Client: The target is a DUF1540 domain-containing protein from Lachnospiraceae, and the binder is an antibody Fv, one heavy and one light variable domain. Residues are numbered sequentially along each chain.
Target sequence: MPLLNCTVKNCLYNKDEYCAKGDILVDGRTAKKSEGTSCKSFVERRESASNSCGCGSATPHIQVECKACECTFNKEERCDAEEITIAGRNACKCSDTECGSFSVK
Starting design, heavy then light: VH: QVQLVQSGAEVKKPGASVKLSCKASGYTFDSSPLHWVRQAPGQSLEWLGWITFASGYTQYSQKFQDRVTITRDTSARTSYMELSSLRSGDTAVYFCARRRALKPHRAFSYWGKGTLVTVSS VL: DIQMTQSPDSLAVSLGERATINCKSSQSLYNSVVQQNLLAWYQQKPGQPPKVLIYWASTRASGVPDRFSASGSGTDFTLTISSLQAADVAVYYCHQGKVSPPTFGQGTKVEIK

Structure prediction before any mutation:
Amino acid sequence: MPLLNCTVKNCLYNKDEYCAKGDILVDGRTAKKSEGTSCKSFVERRESASNSCGCGSATPHIQVECKACECTFNKEERCDAEEITIAGRNACKCSDTECGSFSVK
Amino acid sequence: QVQLVQSGAEVKKPGASVKLSCKASGYTFDSSPLHWVRQAPGQSLEWLGWITFASGYTQYSQKFQDRVTITRDTSARTSYMELSSLRSGDTAVYFCARRRALKPHRAFSYWGKGTLVTVSS
Amino acid sequence: DIQMTQSPDSLAVSLGERATINCKSSQSLYNSVVQQNLLAWYQQKPGQPPKVLIYWASTRASGVPDRFSASGSGTDFTLTISSLQAADVAVYYCHQGKVSPPTFGQGTKVEIK
Repeated sequence: MPLLNCTVKNCLYNKDEYCAKGDILVDGRTAKKSEGTSCKSFVERRESASNSCGCGSATPHIQVECKACECTFNKEERCDAEEITIAGRNACKCSDTECGSFSVK
Repeated sequence: QVQLVQSGAEVKKPGASVKLSCKASGYTFDSSPLHWVRQAPGQSLEWLGWITFASGYTQYSQKFQDRVTITRDTSARTSYMELSSLRSGDTAVYFCARRRALKPHRAFSYWGKGTLVTVSS
Repeated sequence: DIQMTQSPDSLAVSLGERATINCKSSQSLYNSVVQQNLLAWYQQKPGQPPKVLIYWASTRASGVPDRFSASGSGTDFTLTISSLQAADVAVYYCHQGKVSPPTFGQGTKVEIK
């Protein structure tokens, strides 16, 4: 399970550039560049909303399901990289995010 | 064993640009960010930004975003940092550094030896 | 940005005596995902890059002598050298890795009295 860093500070699950969700989905079946990928687990943080799963069960190494089959780290729709970065400053929807660690075959 | 090998010292005039290199060797991943950090003489460390080798995605310090460009050449396993519109306050040792993936403590465990850039008339 | 403030700026300590360096952050450095304070201490000698001594506020990095210890949580952190040796003459920095940009204290120069 990769170490996840996430620059998407306005995601509901973002905790100081870690992800508090136990798993994520990276989309981009036809992507040949990182810009063609996205984090489908992104949820925009709203001021009135809170992450109710603040109980400490989250870990910095998380399960990453990946549909980007052109990525060298994709093994049977799972990411086998040791570390990945999900990127996207000022994102307000999933398509504003990307896998910054995408490596084309 | 991770090594970060940096280019040699540079002397520049105000208004010029400098492009420094950092070659990674013994490195088993291309997905982890490489960071650039500088230190002016007698001063503390100042973060400039990072790049992912795999995709070339970058994040820059807000202070430097208009003057700094970080790039990489994946086949050479080398990152480049270019700083433009140099001024005397840019005199510093410029380091590349990276974190350990296995222990998520975000300390910079690996450092290049640094490259001195001197900006003088 | 998180500001990091060290005290003192310089410190002269007799060989074999205790040296204590404080670091204060403008915000808590605790992170609930890693369940740790994202604070590190570095040693830097002239002409060298920084070397990690402590991470997670209190964990010694591999190969760091037992005379180095550290404590603290939240916003207040301390590095202690229990018995100063000549090899410990250096500048010491605290560093937060909680949020971008990562930021460093101004440094504390440790000298032999």
Every structure and every outcome we discuss is a model's prediction; none has been measured in a laboratory. The starting design is the first reference. Is light Val99 to His, in CDR-L3, tolerated without loss of affinity?

Consultant: Yes, tolerated, with predicted affinity unchanged. Val99 rests against the target's Asp16. His99 keeps that contact and adds a hydrogen bond to the same residue. Elsewhere, light Ser100 loses its hydrogen bond to the target's Glu17, while heavy Pro104 picks up a contact with Leu3. The likely reading is that the new polar contact and the lost one roughly offset each other. The reference stays as it is.

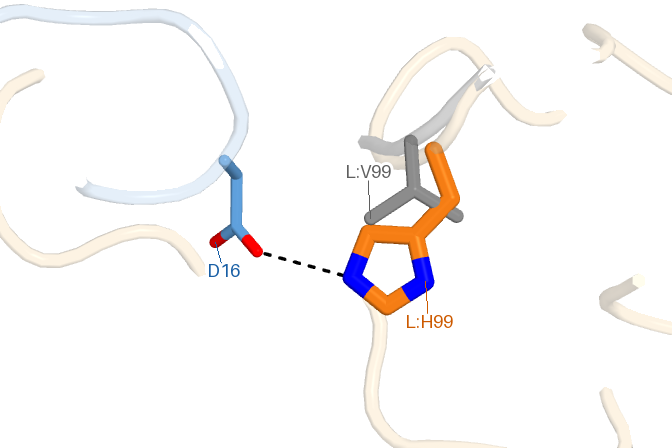
Close-up of light Val99 to His beside the target's Asp16, with the old side chain in gray, the new one in orange and the target's residues in blue. The close-ups each come from a single predicted structure, whose polar contacts are dashed; some don't hold up in repeat predictions, and the text doesn't count them.

Client: Next, heavy Leu102 to Gly, in CDR-H3. Does the variant hold on to the target more tightly?

Consultant: Seemingly yes, according to the prediction, and the mutation is carried into the reference. Leu102 makes only slight contact with the target's His61, so its large greasy side chain contributes little there. Gly102 has no side chain to offer, but its backbone now hydrogen-bonds to the target's His61 and Glu83, and neighbouring heavy Pro104 settles against His61 too. The cost is heavy Ser32's hydrogen bond to Glu83 and light Val34's contact with Pro60. Presumably, removing the bulk lets the loop's backbone come close enough to bond directly.

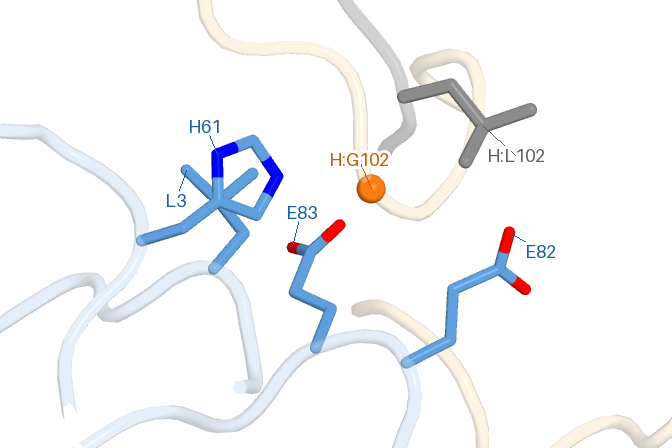
Close-up of heavy Leu102 to Gly, with the target's Leu3, His61, Glu82 and Glu83.

Client: With Gly102 in place, does heavy Ser31 to Ala, in CDR-H1, weaken or strengthen binding to the target?

Consultant: Neither; predicted binding is steady. In this reference Ser31 has only a marginal contact with the target's Glu83, and Ala31 has the same. The mutation removes a hydroxyl, but that hydroxyl is making no listed hydrogen bond here, which probably explains why its loss goes unnoticed. The reference keeps Ser31.

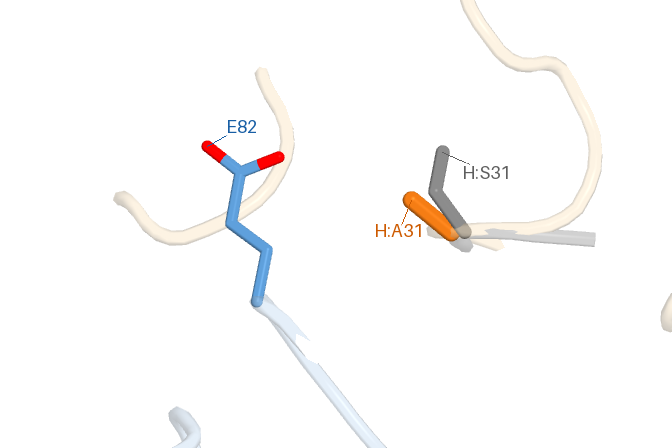
Close-up of heavy Ser31 to Ala, with the target's Glu82.

Client: Good or bad for binding: heavy Tyr57 to Arg, in CDR-H2?

Consultant: Neither good nor bad, as predicted. Tyr57 lies against the target's Ala87 and Glu98, and its side chain hydrogen-bonds to the backbone of Gly88. Arg57 keeps both packing contacts and gives up the Gly88 bond, but its positive charge forms a salt bridge with the acidic Glu98. One polar contact seems to be exchanged for another of similar worth. Tyr57 stays in the reference.

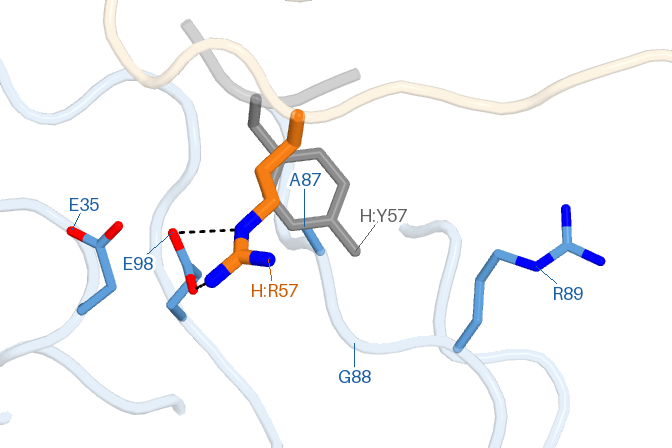
Close-up of heavy Tyr57 to Arg, with the target's Glu35, Ala87, Gly88, Arg89 and Glu98.

Client: What's the binding outcome of heavy Ala54 to Ser, also in CDR-H2?

Consultant: An improvement in predicted affinity, so Ser54 joins Gly102 in the reference. Ala54 can only pack, which it does against the target's Ser101 and Ser103. Ser54 still packs on Ser103, and its side chain hydrogen-bonds to the backbone of Ser101. Around it, heavy Ser31 now packs on Phe73 and bonds to the backbone of Glu83, and heavy Ser55 pairs backbone to backbone with Phe102, though it loses its packing on Gly100. A small hydroxyl appears to suit this polar stretch of exposed backbone, but the contacts gained nearby may matter as much.

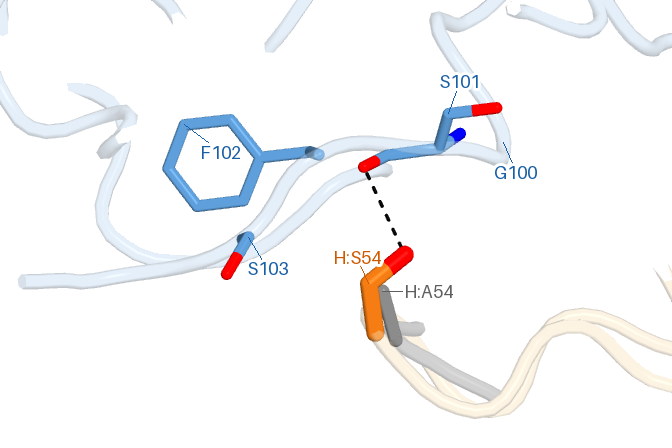
Close-up of heavy Ala54 to Ser, with the target's Gly100, Ser101, Phe102 and Ser103.

Client: Turning to the light chain, is Asn31 to Met, in CDR-L1, tolerated without loss of affinity?

Consultant: No, predicted affinity is lost, and Asn31 stays. The Asn side chain hydrogen-bonds to the backbone of the target's Lys15 and to Asp16, and packs on Tyr18. Met31 leans on Asp16 and Tyr18 but makes neither hydrogen bond. Heavy Pro104 also loses its contacts with Tyr18, and heavy Arg106 its hydrogen bond to Asn5. A plausible reason is that a nonpolar side chain is a poor partner for the charged Asp16.

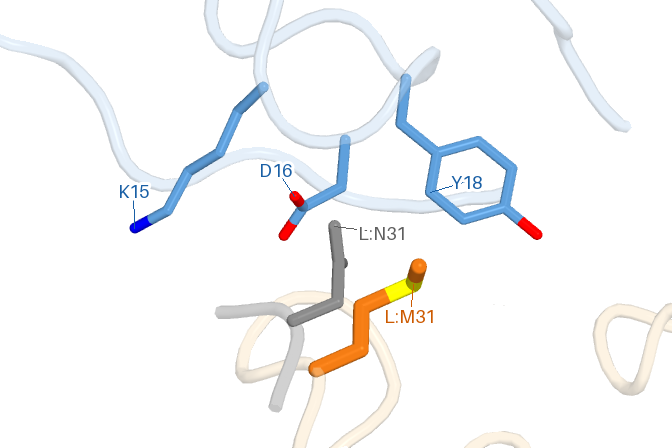
Close-up of light Asn31 to Met, with the target's Lys15, Asp16 and Tyr18.

Client: Back on the heavy chain, does the Ser32 to Ala variant, in CDR-H1, hold on to the target more tightly?

Consultant: Seemingly not; its predicted grip stays similar. Ser32 bonded to the target's Glu83 in the starting design, but that bond disappeared when Gly102 came in. What remains is a glancing contact, and Ala32 reproduces it. Light Ser100 loses a backbone hydrogen bond to Glu17, with no visible effect on the outcome. The hydroxyl is probably idle in this reference, which continues with Ser32.

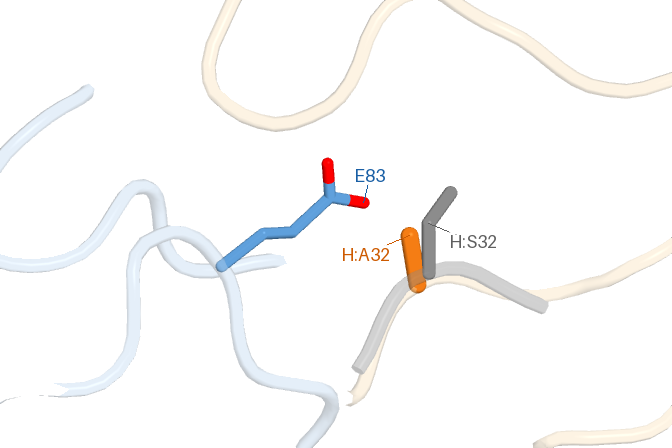
Close-up of heavy Ser32 to Ala, with the target's Glu83.

Client: Light position 31 again, this time Asn31 to Ser. Does it weaken or strengthen binding to the target?

Consultant: It strengthens predicted binding, and Ser31 enters the reference beside heavy Gly102 and Ser54. Ser31 gives up Asn's bond to the backbone of the target's Lys15 and its packing on Tyr18, but keeps the hydrogen bond to Asp16 and now packs on it. Next door, light Ser32 gains a hydrogen bond to Lys15. Light Val33 loses touch with Ala20, and light Val99 with Asp16. The inference is that a short polar side chain is enough for Asp16 and leaves room for its neighbour to reach Lys15.

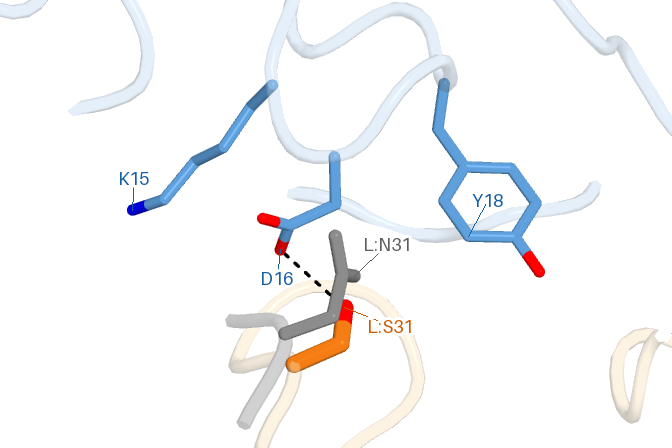
Close-up of light Asn31 to Ser, with the target's Lys15, Asp16 and Tyr18.

Client: Good or bad for binding: heavy Pro104 to Val, in CDR-H3?

Consultant: Bad, by the prediction, so Pro104 remains. Pro104 packs on the target's Pro60 and His61. Val104 keeps Pro60 and loses His61, yet it gains a contact with Leu3 and a backbone hydrogen bond to Tyr18. On that tally the contacts don't explain the drop. Val lacks proline's rigid ring, so a change in the loop's shape is possible, but nothing here shows it.

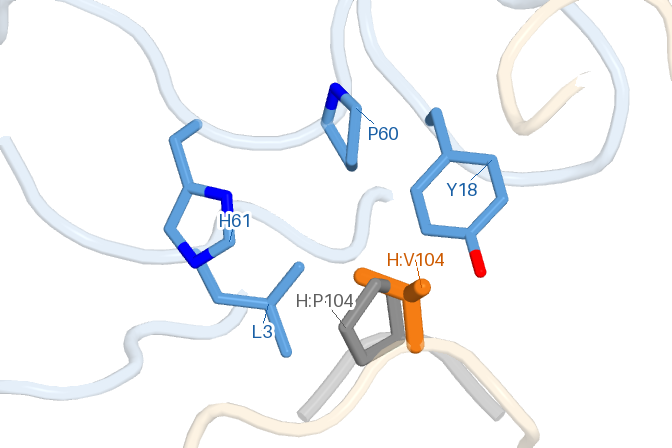
Close-up of heavy Pro104 to Val, with the target's Leu3, Tyr18, Pro60 and His61.

Client: What's the binding outcome of heavy Arg106 to Tyr, in the same loop?

Consultant: A large reduction in predicted affinity; Arg106 stays. The Arg side chain hydrogen-bonds to the target's Asn5 and Tyr18 and to the backbone of Asp16 and Glu17, while packing on Glu17 and Tyr18. Tyr106 keeps only its contacts with Tyr18. Heavy Arg99 gains a salt bridge with Glu83, which evidently doesn't compensate, and heavy Pro104 loses His61. Tyr is aromatic but uncharged, so it probably can't replace a long, positive side chain beside two acidic residues.

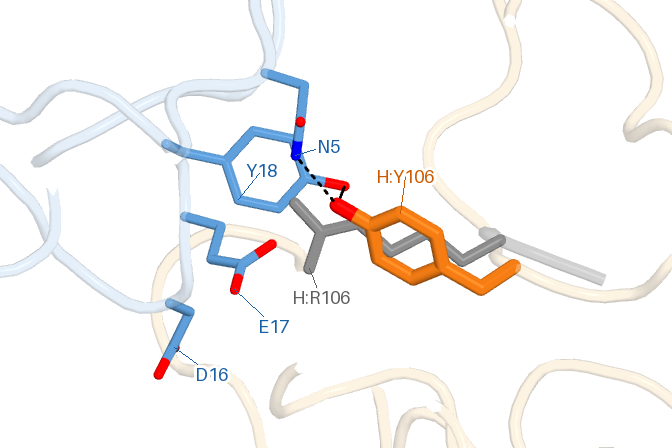
Close-up of heavy Arg106 to Tyr, with the target's Asn5, Asp16, Glu17 and Tyr18.

Client: Is heavy Ala101 to Gln, also in CDR-H3, tolerated without loss of affinity?

Consultant: Yes, tolerated, with predicted affinity unchanged. Ala101 only brushes the target's Glu82 and Glu83. Gln101 reaches Glu82, packing on it and forming a hydrogen bond, yet the ranking doesn't move. Perhaps an extra polar contact with a charged side chain adds little at this spot. Ala101 is kept.

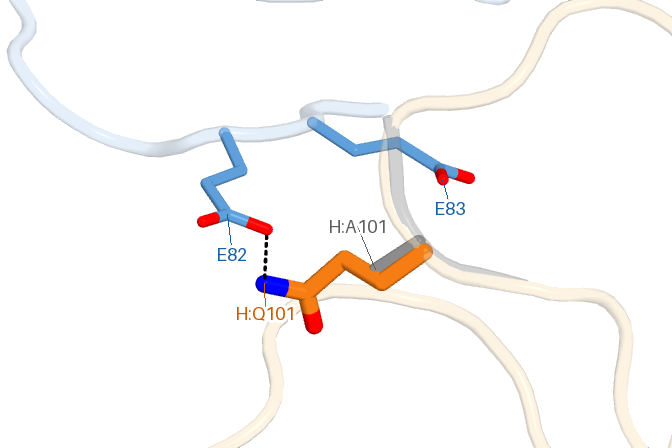
Close-up of heavy Ala101 to Gln, with the target's Glu82 and Glu83.

Client: Light Ser31 to His: does this variant hold on to the target more tightly?

Consultant: Seemingly not; its predicted grip loosens greatly, and Ser31 stays. Ser31 bonds to and packs on the target's Asp16. His31 looks busier, with hydrogen bonds to the backbone of Lys15 and Asp16 and packing on Lys15, Asp16 and Tyr18. Meanwhile the heavy chain loses Ser31's contact with Phe73, Ser55's backbone pairing with Phe102 and Tyr57's contact with Gly100. The larger ring may be crowding the site and disturbing the fit further away.

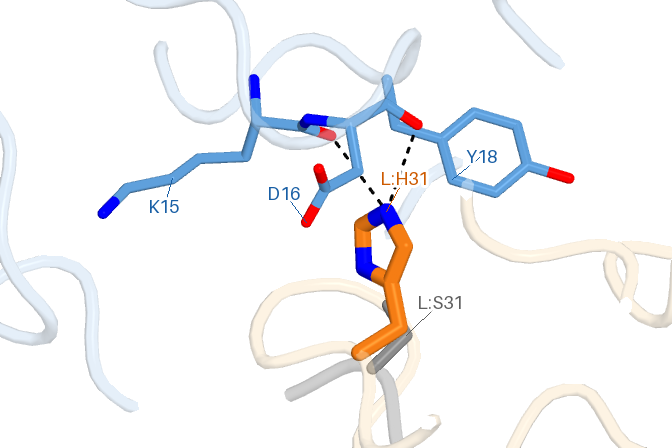
Close-up of light Ser31 to His, with the target's Lys15, Asp16 and Tyr18.

Client: Does light Val33 to Asn, in CDR-L1, weaken or strengthen binding to the target?

Consultant: It weakens predicted binding, so Val33 remains. Val33 packs across the target's Lys15, Tyr18, Ala58, Thr59 and Pro60. Asn33 gains a hydrogen bond to the backbone of Lys15 but touches only Lys15 and Tyr18 otherwise. The likely cause is that a polar side chain gives up the nonpolar packing over Ala58 to Pro60, and one hydrogen bond doesn't repay it.

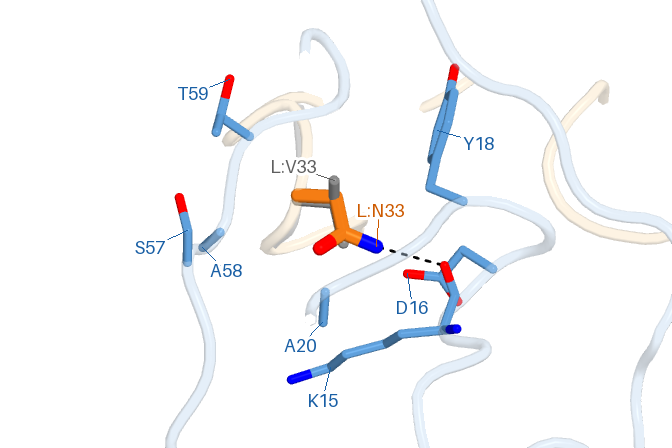
Close-up of light Val33 to Asn, with the target's Lys15, Asp16, Tyr18, Ala20, Ser57, Ala58 and Thr59.

Client: Good or bad for binding: light Ser32 to Asp, one position earlier?

Consultant: Neither good nor bad in the prediction. Ser32 hydrogen-bonds to the target's Lys15. Asp32 turns that into a salt bridge, but it also brings a negative charge close to the target's Asp16. Attraction to one and repulsion from the other may well cancel. Ser32 stays.

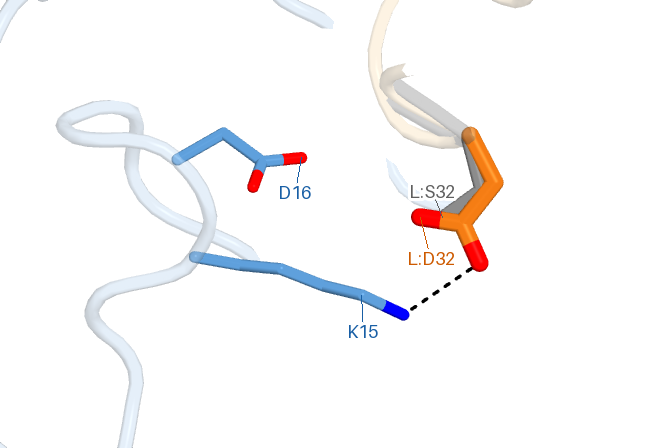
Close-up of light Ser32 to Asp, with the target's Lys15 and Asp16.

Client: What's the binding outcome of heavy Arg106 to Trp?

Consultant: A large reduction in predicted affinity, leaving Arg106 in place. Trp106 packs on the target's Asn5 and still hydrogen-bonds to Tyr18, but the bonds to the backbone of Asp16 and Glu17 are gone, as is the packing on Glu17. Heavy Arg99 again gains a salt bridge with Glu83, and heavy Pro104 swaps His61 for Leu3. Light Ser31 and Ser100 also lose contacts, with Asp16 and Glu17 respectively. Size and aromaticity seem no substitute for Arg's charge and hydrogen bonds.

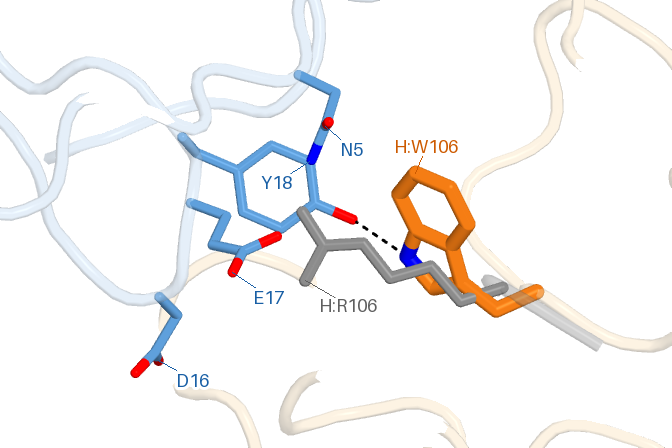
Close-up of heavy Arg106 to Trp, with the target's Asn5, Asp16, Glu17 and Tyr18.

Client: And is heavy Arg106 to Asn, a smaller polar choice, tolerated without loss of affinity?

Consultant: No, much predicted affinity is lost, and Arg106 stays. Asn106 retains a hydrogen bond to the target's Tyr18 and nothing else from the Arg's set. Heavy Arg99's salt bridge with Glu83 and heavy Pro104's contact with Leu3 both appear, without rescuing the result. Asn is polar, but it is probably too short, and it carries no positive charge.

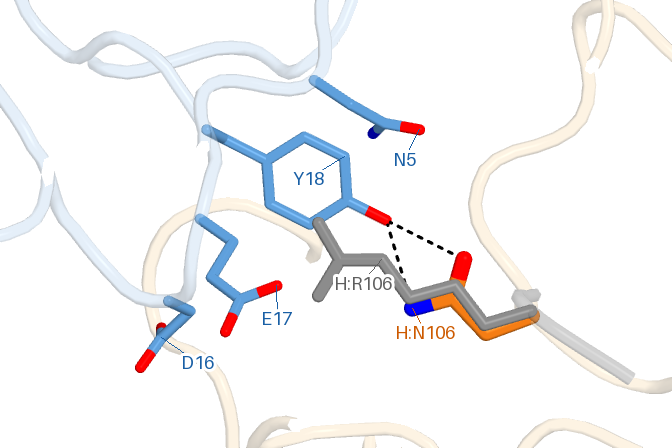
Close-up of heavy Arg106 to Asn, with the target's Asn5, Asp16, Glu17 and Tyr18.

Client: Does the heavy Lys103 to Arg variant, in CDR-H3, hold on to the target more tightly?

Consultant: Seemingly not; its predicted grip stays similar. Lys103 just grazes the target's Leu3, and so does Arg103. The charge is the same and no new contact forms, so a flat result is unsurprising. Lys103 is kept.

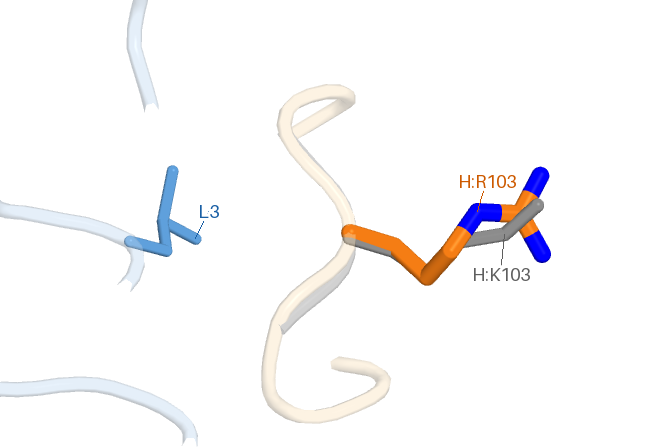
Close-up of heavy Lys103 to Arg, with the target's Leu3.

Client: Does heavy Thr58 to Ser, in CDR-H2, weaken or strengthen binding to the target?

Consultant: Neither; predicted binding is steady. Thr58 has no lasting contact with the target, and neither does Ser58. Removing one methyl group from a residue outside the contact surface would be expected to change little. The reference keeps Thr58.

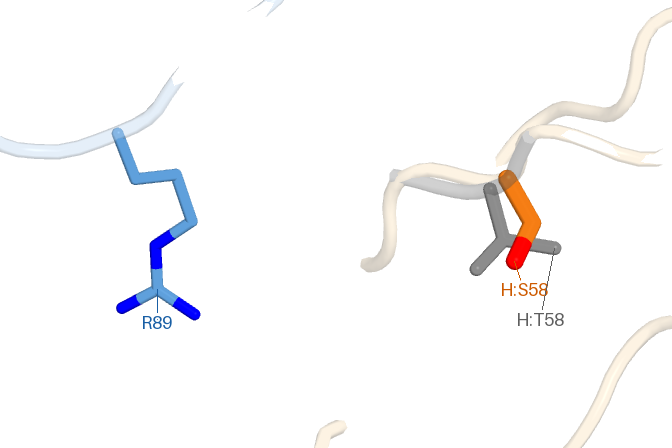
Close-up of heavy Thr58 to Ser, with the target's Arg89.

Client: Which design stands as the overall best, and how does it compare with the start?

Consultant: It is the reference carrying heavy Leu102 to Gly, heavy Ala54 to Ser and light Asn31 to Ser. It ranks far better than the starting design in the predictions, and its modelled interface is confident.
Best design, heavy then light: VH: QVQLVQSGAEVKKPGASVKLSCKASGYTFDSSPLHWVRQAPGQSLEWLGWITFSSGYTQYSQKFQDRVTITRDTSARTSYMELSSLRSGDTAVYFCARRRAGKPHRAFSYWGKGTLVTVSS VL: DIQMTQSPDSLAVSLGERATINCKSSQSLYSSVVQQNLLAWYQQKPGQPPKVLIYWASTRASGVPDRFSASGSGTDFTLTISSLQAADVAVYYCHQGKVSPPTFGQGTKVEIK

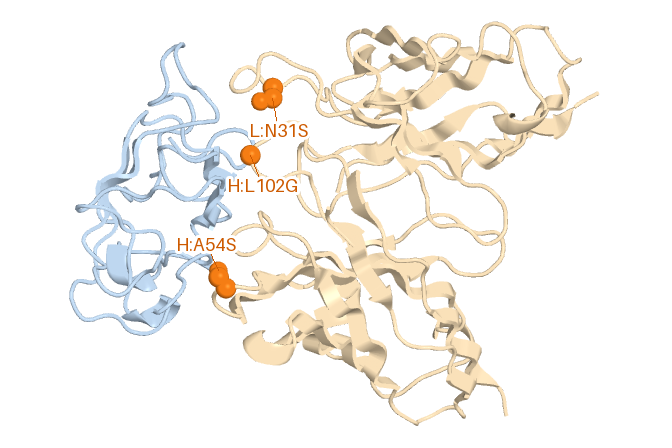
The whole final complex, with the target in pale blue, the binder in pale orange and the side chains that differ from the start as orange spheres.

Client: So what does this target want from a binder?

Consultant: The predictions favor a long, positively charged side chain at heavy 106, where Arg reaches the target's Asn5, Asp16, Glu17 and Tyr18. Tyr, Trp and Asn all cost a great deal there, so avoid trading it for an aromatic or a short polar residue.

At light 31 they favor something small and polar facing Asp16: Ser ranks above Asn, while Met and His both fall short. His also shows that more local contacts don't guarantee a better prediction. Light 33 should stay nonpolar to cover Ala58 to Pro60, and heavy 104 is best left as Pro, though the reason is unclear.

Where the target exposes backbone, at Gly100 to Ser103, small hydroxyl residues on CDR-H2 fit well, as Ser54 suggests. At heavy 102, Gly is favored over bulky Leu, apparently because the loop's own backbone can then bond to His61 and Glu83.

Other positions are more forgiving: heavy 57, 58, 101 and 103 and light 32 and 99 each accept the one substitution tried. So do heavy 31 and 32, but Ser31 was tested before Ser54 arrived and brought it new contacts, so that tolerance may no longer hold.